Target, Peptidase P60 from Alphaproteobacteria: MSGDGEDDRQGARVVAAARAWIGTPYRHQGGRKGVGCDCLGLVRGVWVEIMGREAESPGTYAPDWAERAGTDRLIEAARRHCGAAVPIGEARPGDILLFRWREGMAAKHAGILTGPDRFIHAYEAAGVIESPLVPAWRRRIAAVHRFPCPPAGGQISTGFESEA

Starting minibinder, 86 residues: MSRSEDEELSEMLREYFGVEIDLSDLMEDEKAALRAIGRELAAHFPKSEIRRAVRRLPPENALLNILAIFEPDPEALREYIKSLRR

Predicted complex (target, then binder):
Amino acid sequence: MSGDGEDDRQGARVVAAARAWIGTPYRHQGGRKGVGCDCLGLVRGVWVEIMGREAESPGTYAPDWAERAGTDRLIEAARRHCGAAVPIGEARPGDILLFRWREGMAAKHAGILTGPDRFIHAYEAAGVIESPLVPAWRRRIAAVHRFPCPPAGGQISTGFESEA
Amino acid sequence: MSRSEDEELSEMLREYFGVEIDLSDLMEDEKAALRAIGRELAAHFPKSEIRRAVRRLPPENALLNILAIFEPDPEALREYIKSLRR
């Protein structure tokens, strides 16, 4: 019933968290706000801030990690932690955008939608910035995923059978 | 013998950006934007400075980042390249 309101508040929290990362320098395999991150480190760092837990075990990964073994590890990880993809036309601020260069390639870039035509991502030449979601990026969105909301009403232990 | 705009774009991508790419991966508006960015950079910097700046980008994302970040703000791109002159 009120899940849409919680989704909107969750999205706003994600956007606010992502904006606090703007200016973080780029660092391959980094994930520390203000110190250094890459595109995955940004999304995982925001995930920890919002969800209070790691999305998956951090580890060393090679530069070709997304394409190894013929799998799309980035999209698979997003499904494991966020559930089913959101239809691309239903993306909202706070959603994770995953990008691929062309069909048949693994997704290799990620960012967080902040407005109808803007997103935050980490980019080697600039660090964490907010960029326009120009047609070149928009055409290359491979998947959209949404941060999960906590259960409605917060804690369930307020009583099992409360009759009003 | 006249060269097509696509042949000129392929040469510019290779010489200035160090990128070999199948132009069928690009829409016409993306090609037009890359040509304009290339002209802008060539007007301000020698080829070697441009190539050095672009080679710092991951190859699969370089064109997307150029289109996303620098096409809307050419001054930011010029300042980035100047910042590498140490």
């Amino acid at each position: 019933m009120s899940g849409d309101g919680e989704d909107d508040r969750q999205g706003a929290r994600v956007v606010a968290a992502a904006r606090a990362w703007i200016g973080t320098p780029y660092r391959h395999q980094g994930g520390r706000k203000g110190v250094g991150c890459d595109c995955l480190g940004l999304v995982r760092g925001v995930w920890v801030e919002i969800m209070g837990r790691e999305a998956e075990s951090p580890g060393t990964y090679a530069p070709d990690w997304a394409e190894r073994a013929g799998t799309d590890r980035l999209i698979e990880a997003a499904r494991r932690h966020c559930g089913a993809a959101v239809p691309i036309g239903e993306a909202r601020p706070g959603d994770i955008l995953l990008f691929r260069w062309r069909e048949g390639m693994a997704a290799k870039h990620a960012g967080i939608l902040t407005g109808p035509d803007r997103f935050i991502h980490a980019y080697e030449a600039a660090g964490v910035i907010e960029s326009p979601l120009v047609p070149a990026w928009r055409r290359r969105i491979a998947a959209v995923h949404r941060f999960p909301c906590p259960p409605a009403g917060g804690q369930i232990s307020t009583g099992f059978e409360s009759e009003a | 013998m006249s060269r097509s705009e696509d042949e000129e774009l392929s040469e510019m991508l290779r010489e200035y950006f160090g990128v070999e790419i199948d132009l069928s991966d690009l829409m016409e508006d993306e090609k037009a934007a890359l040509r304009a960015i290339g002209r802008e950079l060539a007007a301000h910097f020698p080829k070697s400075e441009i190539r050095r700046a672009v080679r710092r980008l991951p190859p699969e994302n370089a064109l997307l980042n150029i289109l996303a970040i620098f096409e809307p703000d050419p001054e930011a791109l010029r300042e980035y390249i100047k910042s590498l002159r140490r």

The site combines a hydrophobic patch, formed by the target's Trp101, Tyr123, Ala136 and Trp137, with positive charges at Arg102, Lys108, Arg139 and Arg140. The binder lays its fourth helix across the patch, while acidic residues in and just before its second helix meet the arginines. Swaps are always in the binder, and any residue numbered 100 or higher is the target's. All structures and effects on binding here are computed, not measured.

What happens if we change aspartate 29 to tryptophan, glutamate 30 to asparagine and glutamate 60 to aspartate? In the second helix, Asp29 forms a salt bridge with Arg139, and Glu30 with both Arg139 and Arg140. Glu60, in the fourth, pairs with Lys108.

Prediction: The design falls far below the start in silico, with no dependable placement on the target. Removing two negative charges beside the arginines is a plausible cause.

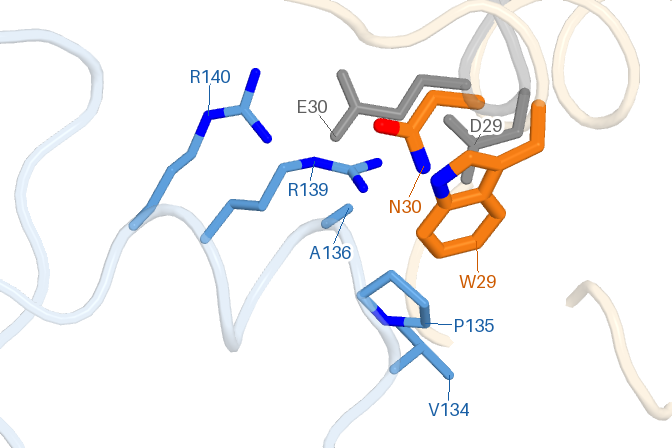
Glutamate 30 to asparagine and aspartate 29 to tryptophan are overlaid on the earlier pose, with old side chains gray, new ones orange and target residues, including Arg139 and Arg140, blue. Throughout, dashed lines are the polar contacts of just the one model drawn; the discussion ignores those that don't recur across predictions.

How about glutamate 30 to glutamine, glutamate 60 to aspartate and leucine 64 to phenylalanine? Both glutamates make the salt bridges just described, while Leu64, in the fourth helix, nestles among Trp101, Ala136, Trp137 and Arg140.

Prediction: The calculation strongly disfavors this set and cannot settle on a complex. Lost charge or crowding by the larger ring could be responsible.

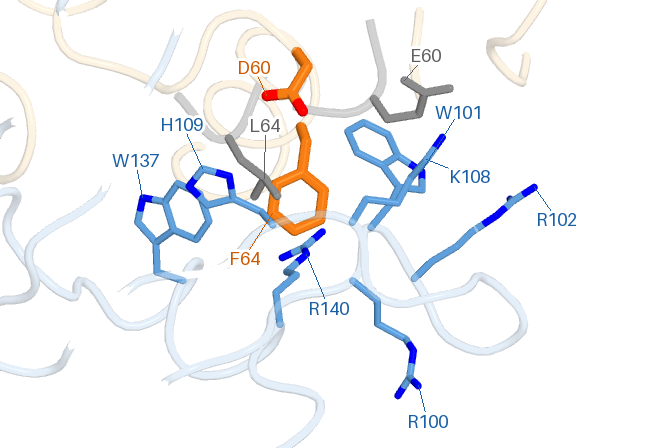
Leucine 64 to phenylalanine and glutamate 60 to aspartate appear with the target's Trp101, Lys108 and Trp137.

What follows from proline 58 to serine, proline 72 to alanine and serine 83 to alanine? Pro58, in a loop, grazes Glu124, and Pro72, in the fourth helix, rests on Pro132. Ser83, in the fifth, has no consistent target partner.

Prediction: This design greatly outperforms the start in silico, and all three swaps carry forward. Ala72 stays against Pro132, Ser58 brushes the target's Trp65 and Lys108, and Ala83 skims Ala125. The binder's Tyr80 gains a hydrogen bond to the Glu124 backbone, while Leu64 loses its backbone bond to Trp137. Replacing prolines and adding helix-friendly alanines may let the binder seat better.

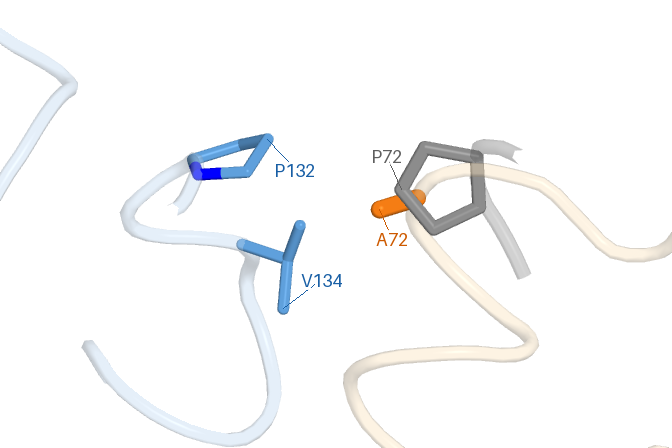
Proline 72 to alanine is shown beside the target's Pro132 and Val134.

Does leucine 64 to threonine matter, given that the leucine touches Trp101, Ala136, Trp137 and Arg140?

Prediction: Modelled binding is about unchanged, and leucine stays. Threonine still reaches Trp137 and Arg140, which may be enough for a smaller, more polar residue to serve here.

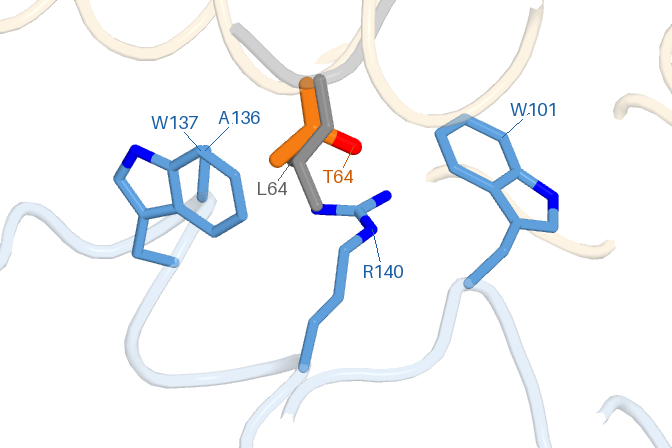
Leucine 64 to threonine sits among the target's Trp101, Ala136, Trp137 and Arg140.

What does glutamate 30 to arginine do, where the glutamate pairs with Arg139 and Arg140?

Prediction: This swap alone is predicted to diminish binding sharply. No reliable complex emerges, probably because a positive side chain both forfeits the salt bridges and repels the arginines.

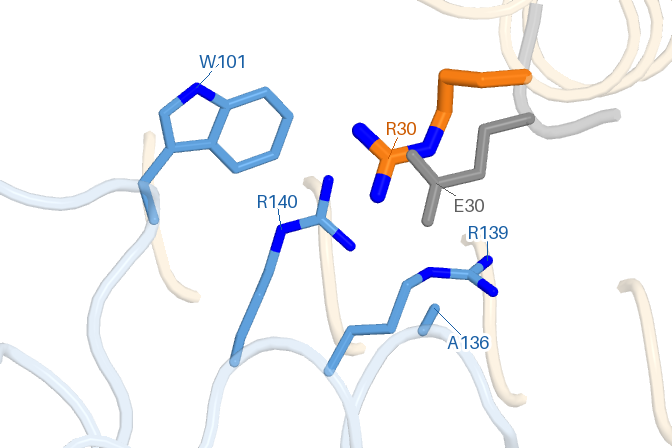
Glutamate 30 to arginine is superimposed on the earlier pose near the target's Arg139 and Arg140.

What if we combine aspartate 25 to phenylalanine, asparagine 65 to isoleucine and glutamate 71 to tyrosine? From its loop, Asp25 pairs with Arg102, hydrogen-bonds to Trp101 and makes a backbone hydrogen bond to Arg140. Along the fourth helix, Asn65 touches Tyr123 and Trp137, and Glu71 touches Val134.

Prediction: The combination is expected to hurt badly, and the binder's position becomes uncertain. Phenylalanine cannot reproduce the aspartate's salt bridge, though the other swaps may contribute.

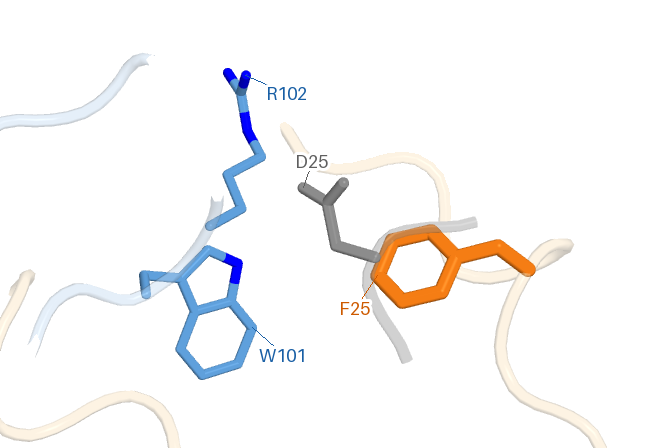
Aspartate 25 to phenylalanine is laid over the earlier pose by the target's Trp101 and Arg102.

And glutamate 71 to glutamine alone, where the glutamate leans on Val134?

Prediction: The calculation favors it, making this the best design so far. Gln71 lies against Val134, Pro135 and Ala136 and hydrogen-bonds to the Ala136 backbone. The likely advantage is that an amide can donate a hydrogen bond and is easier to bury than a charge.

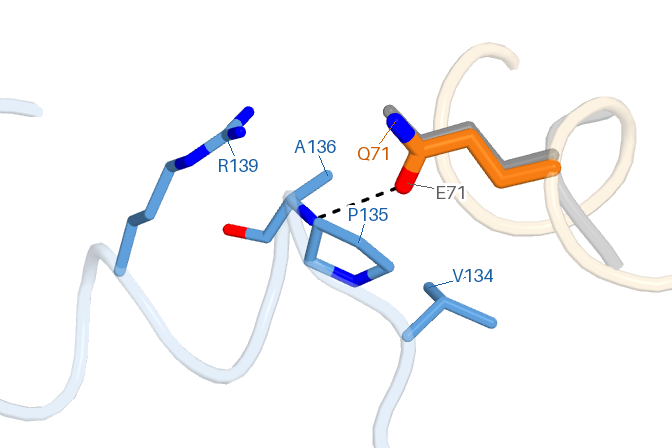
Glutamate 71 to glutamine is drawn with the target's Val134, Pro135 and Ala136.

How do glutamate 30 to asparagine, leucine 64 to valine and leucine 84 to phenylalanine fare? Glu30 holds Arg139 and Arg140, Leu64 contacts Trp101 and Trp137, and Leu84, in the fifth helix, meets Glu124 and Ala125.

Prediction: They underperform severely in silico, leaving no trustworthy arrangement to inspect. Losing the charge at position 30 is again a suspect, although its effect is not isolated.

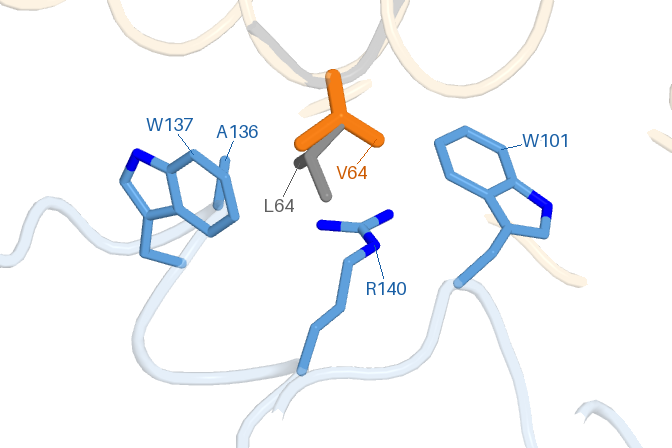
Leucine 64 to valine is placed on the earlier pose amid the target's Trp101, Ala136, Trp137 and Arg140.

What comes of glutamate 30 to leucine, leucine 63 to serine and leucine 64 to lysine? Glu30 bridges the same arginines, and both leucines lie against Trp101.

Prediction: Binding is expected to suffer greatly, and no clear docking is found. Presumably, removing an acid and adding a lysine near Arg140 mismatches the site's charge while thinning its hydrophobic contact.

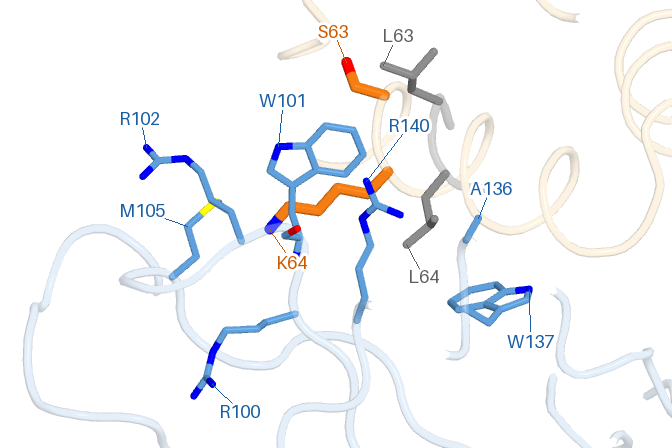
Leucine 64 to lysine and leucine 63 to serine are overlaid on the earlier pose near the target's Trp101, Trp137 and Arg140.

What about isoleucine 21 to methionine, glutamate 60 to aspartate and alanine 68 to methionine? Ile21, in a loop, touches Trp101, Glu60 now rests on Trp101 and Met105, and Ala68, in the fourth helix, faces Trp137.

Prediction: The design is heavily disfavored by the calculation. Met21 keeps Trp101, Asp60 pairs with Lys108 instead, and Met68 spreads across His121, Tyr123, Ser131, Val134 and Trp137. Yet the binder's Leu64 and Gln71 lose packing against Ala136, and Gln71 against Pro135, suggesting that bulk at position 68 may lever the helix away.

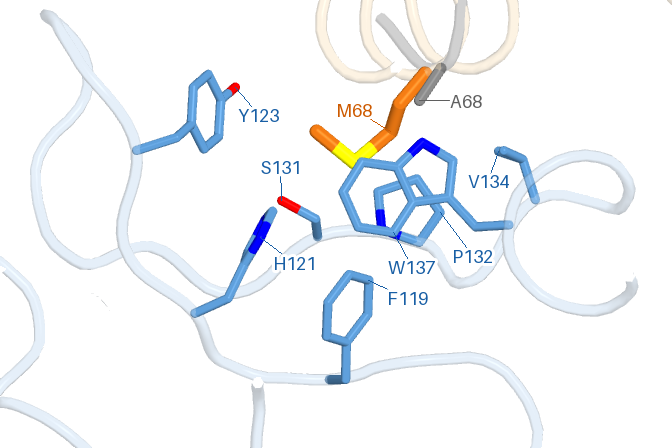
Alanine 68 to methionine appears among the target's His121, Tyr123, Val134 and Trp137.

Where do methionine 27 to glutamate, asparagine 65 to glutamine and phenylalanine 70 to tyrosine take us? Met27, in a loop, touches Arg139, Asn65 now touches only Tyr123, and Phe70, in the fourth helix, makes no lasting target contact.

Prediction: Together they are predicted to boost binding, and all are kept. Glu27 remains against Arg139, Gln65 reaches both Tyr123 and Trp137, and Tyr70 stays off the interface, while the binder's Tyr80 lets go of Ala125. The longer amide and the extra negative charge near an arginine may each help.

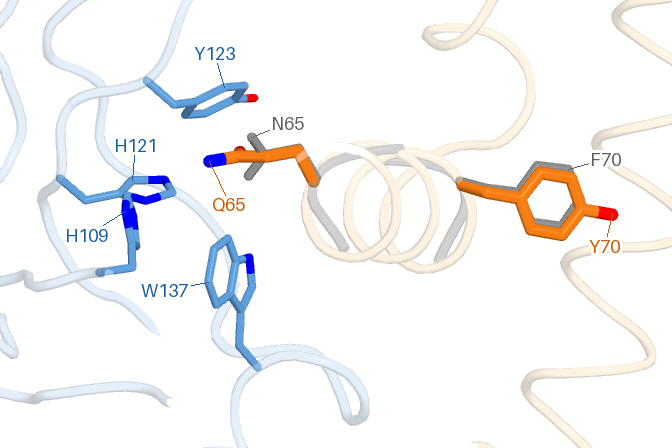
Asparagine 65 to glutamine and phenylalanine 70 to tyrosine are shown with the target's Tyr123 and Trp137.

What should we expect from glycine 38 to isoleucine, asparagine 61 to glutamate and tyrosine 80 to tryptophan? Gly38, in the second helix, has no regular target partner, and Asn61, in the fourth, grazes His109. Tyr80, in the fifth, rests on Tyr123 and hydrogen-bonds to the Glu124 backbone.

Prediction: This outperforms the best design so far in silico and replaces it. Trp80 preserves both interactions, neither Ile38 nor Glu61 engages the target steadily, and the binder's Leu67 loses Ala136. The contacts do not explain the gain.

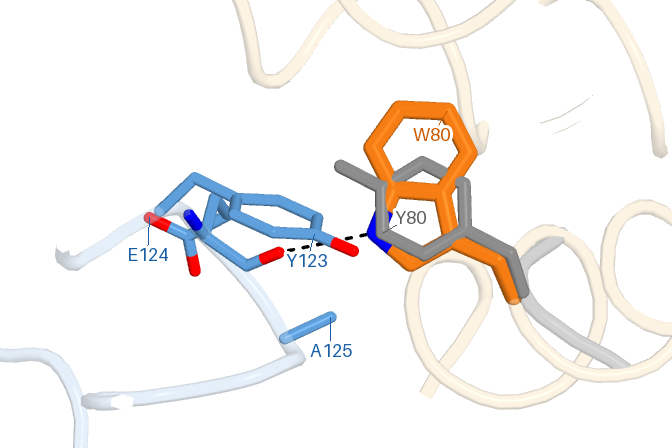
Tyrosine 80 to tryptophan is seen beside the target's Tyr123, Glu124 and Ala125.

What is the effect of glutamine 65 to alanine, glutamine 71 to serine and alanine 83 to isoleucine? Gln65 spans Tyr123 and Trp137, Gln71 runs along Val134 to Ala136, and Ala83 just reaches Ala125.

Prediction: A large loss of binding is expected. Ile83 sits against Ala125, but Ala65 retains only Tyr123, and Ser71 merely brushes Val134, without the hydrogen bond. Both shortened side chains probably lack the necessary reach.

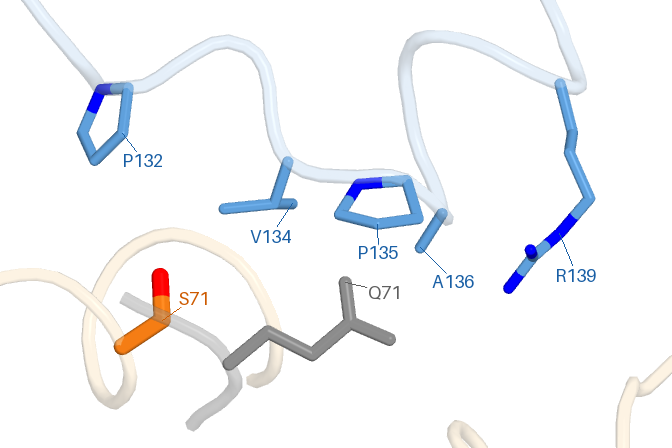
Glutamine 71 to serine is pictured with the target's Val134, Pro135 and Ala136.

How does the binder respond to arginine 56 to glutamate, glutamine 65 to alanine and alanine 83 to leucine? Arg56, in the third helix, forms a salt bridge with Glu124, Gln65 contacts Tyr123 and Trp137, and Ala83 skims Ala125.

Prediction: It underperforms by a wide margin in silico. Leu83 meets Ala125, but Glu56 hardly reaches Glu124 and Ala65 has no stable contact. Charge repulsion and lost packing on the aromatic rings are both plausible causes.

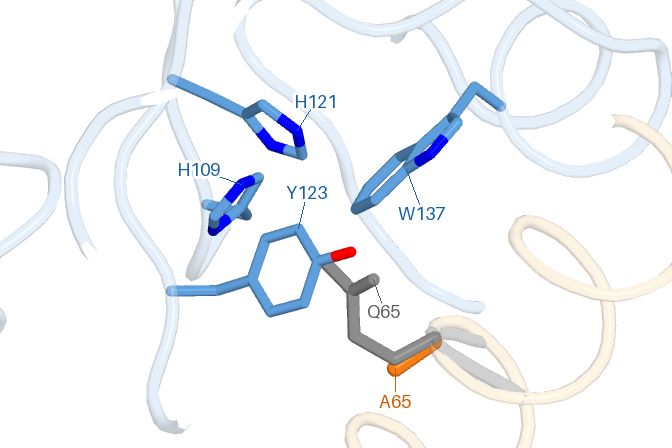
Glutamine 65 to alanine appears with the target's His109, His121, Tyr123 and Trp137.

What does alanine 83 to leucine do by itself, at that light contact with Ala125?

Prediction: The calculation is essentially indifferent, so alanine stays. Leucine also only grazes Ala125, which points to positions 56 and 65, singly or together, as the source of the previous drop.

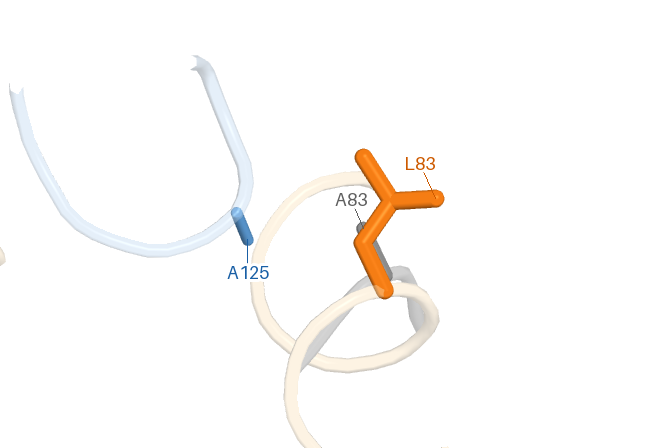
Alanine 83 to leucine is drawn next to the target's Ala125.

What happens with glutamate 60 to phenylalanine, glutamate 61 to alanine and alanine 72 to leucine? Glu60 lies on Trp101 and Met105, Glu61 has no persistent target partner, and Ala72 touches Pro132.

Prediction: These swaps are predicted to diminish binding substantially. Phe60 contacts Trp101 and Lys108, Ala61 remains unengaged, and Leu72 keeps Pro132. The binder's Gln71, however, loses Pro135 and Ala136, hydrogen bond included, so added bulk may displace the helix.

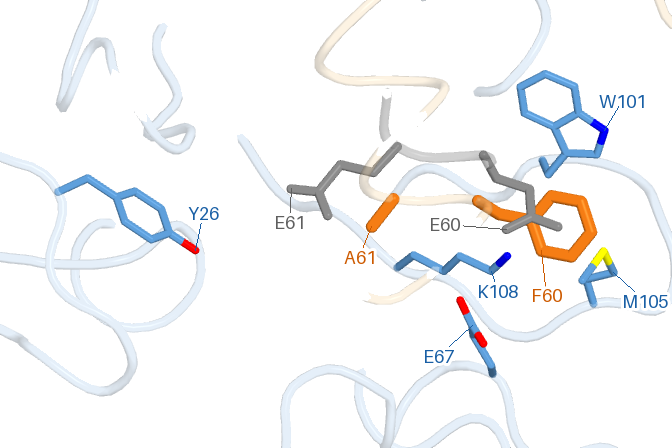
Glutamate 60 to phenylalanine and glutamate 61 to alanine are shown with the target's Trp101, Met105 and Lys108.

The best design overall carries Glu27, Ile38, Ser58, Glu61, Gln65, Tyr70, Gln71, Ala72, Trp80 and Ala83, and far outperforms the start in silico: MSRSEDEELSEMLREYFGVEIDLSDLEEDEKAALRAIIRELAAHFPKSEIRRAVRRLSPEEALLQILAIYQADPEALREWIKALRR

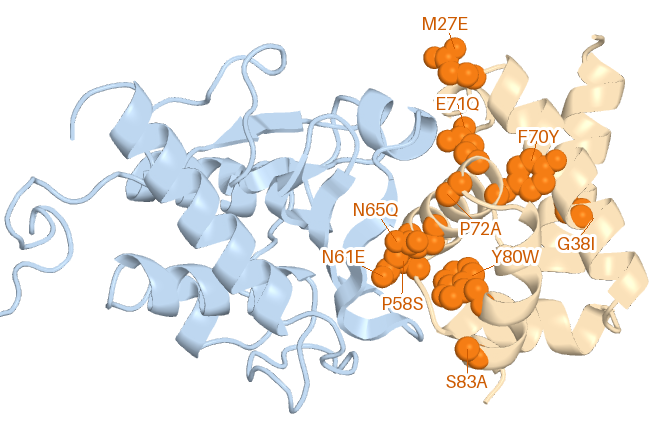
The whole final complex shows the target in pale blue and the binder in pale orange, with side chains that differ from the start as orange spheres.

The predictions favor a binder that answers the target's arginines with acids: Asp25 for Arg102, Asp29 for Arg139, and Glu30 for Arg139 and Arg140. Every design replacing Glu30 fares much worse, though only the charge reversal is tested alone. The binder's Arg56 supplies the opposite pairing, with Glu124.

On the hydrophobic patch, the predictions favor modest side chains at binder positions 63, 64, 68 and 72, with threonine tolerated at 64. Glutamines at 65 and 71 provide reach, the evidence being clearest for Gln71 and its hydrogen bond to the target backbone. Trp80 and Leu84 cover the edge from Tyr123 to Ala125.

They disfavor combinations that strip the acids facing the arginines, shorten those glutamines or add bulk along the fourth helix, where a larger side chain can gain contacts while its neighbors lose theirs.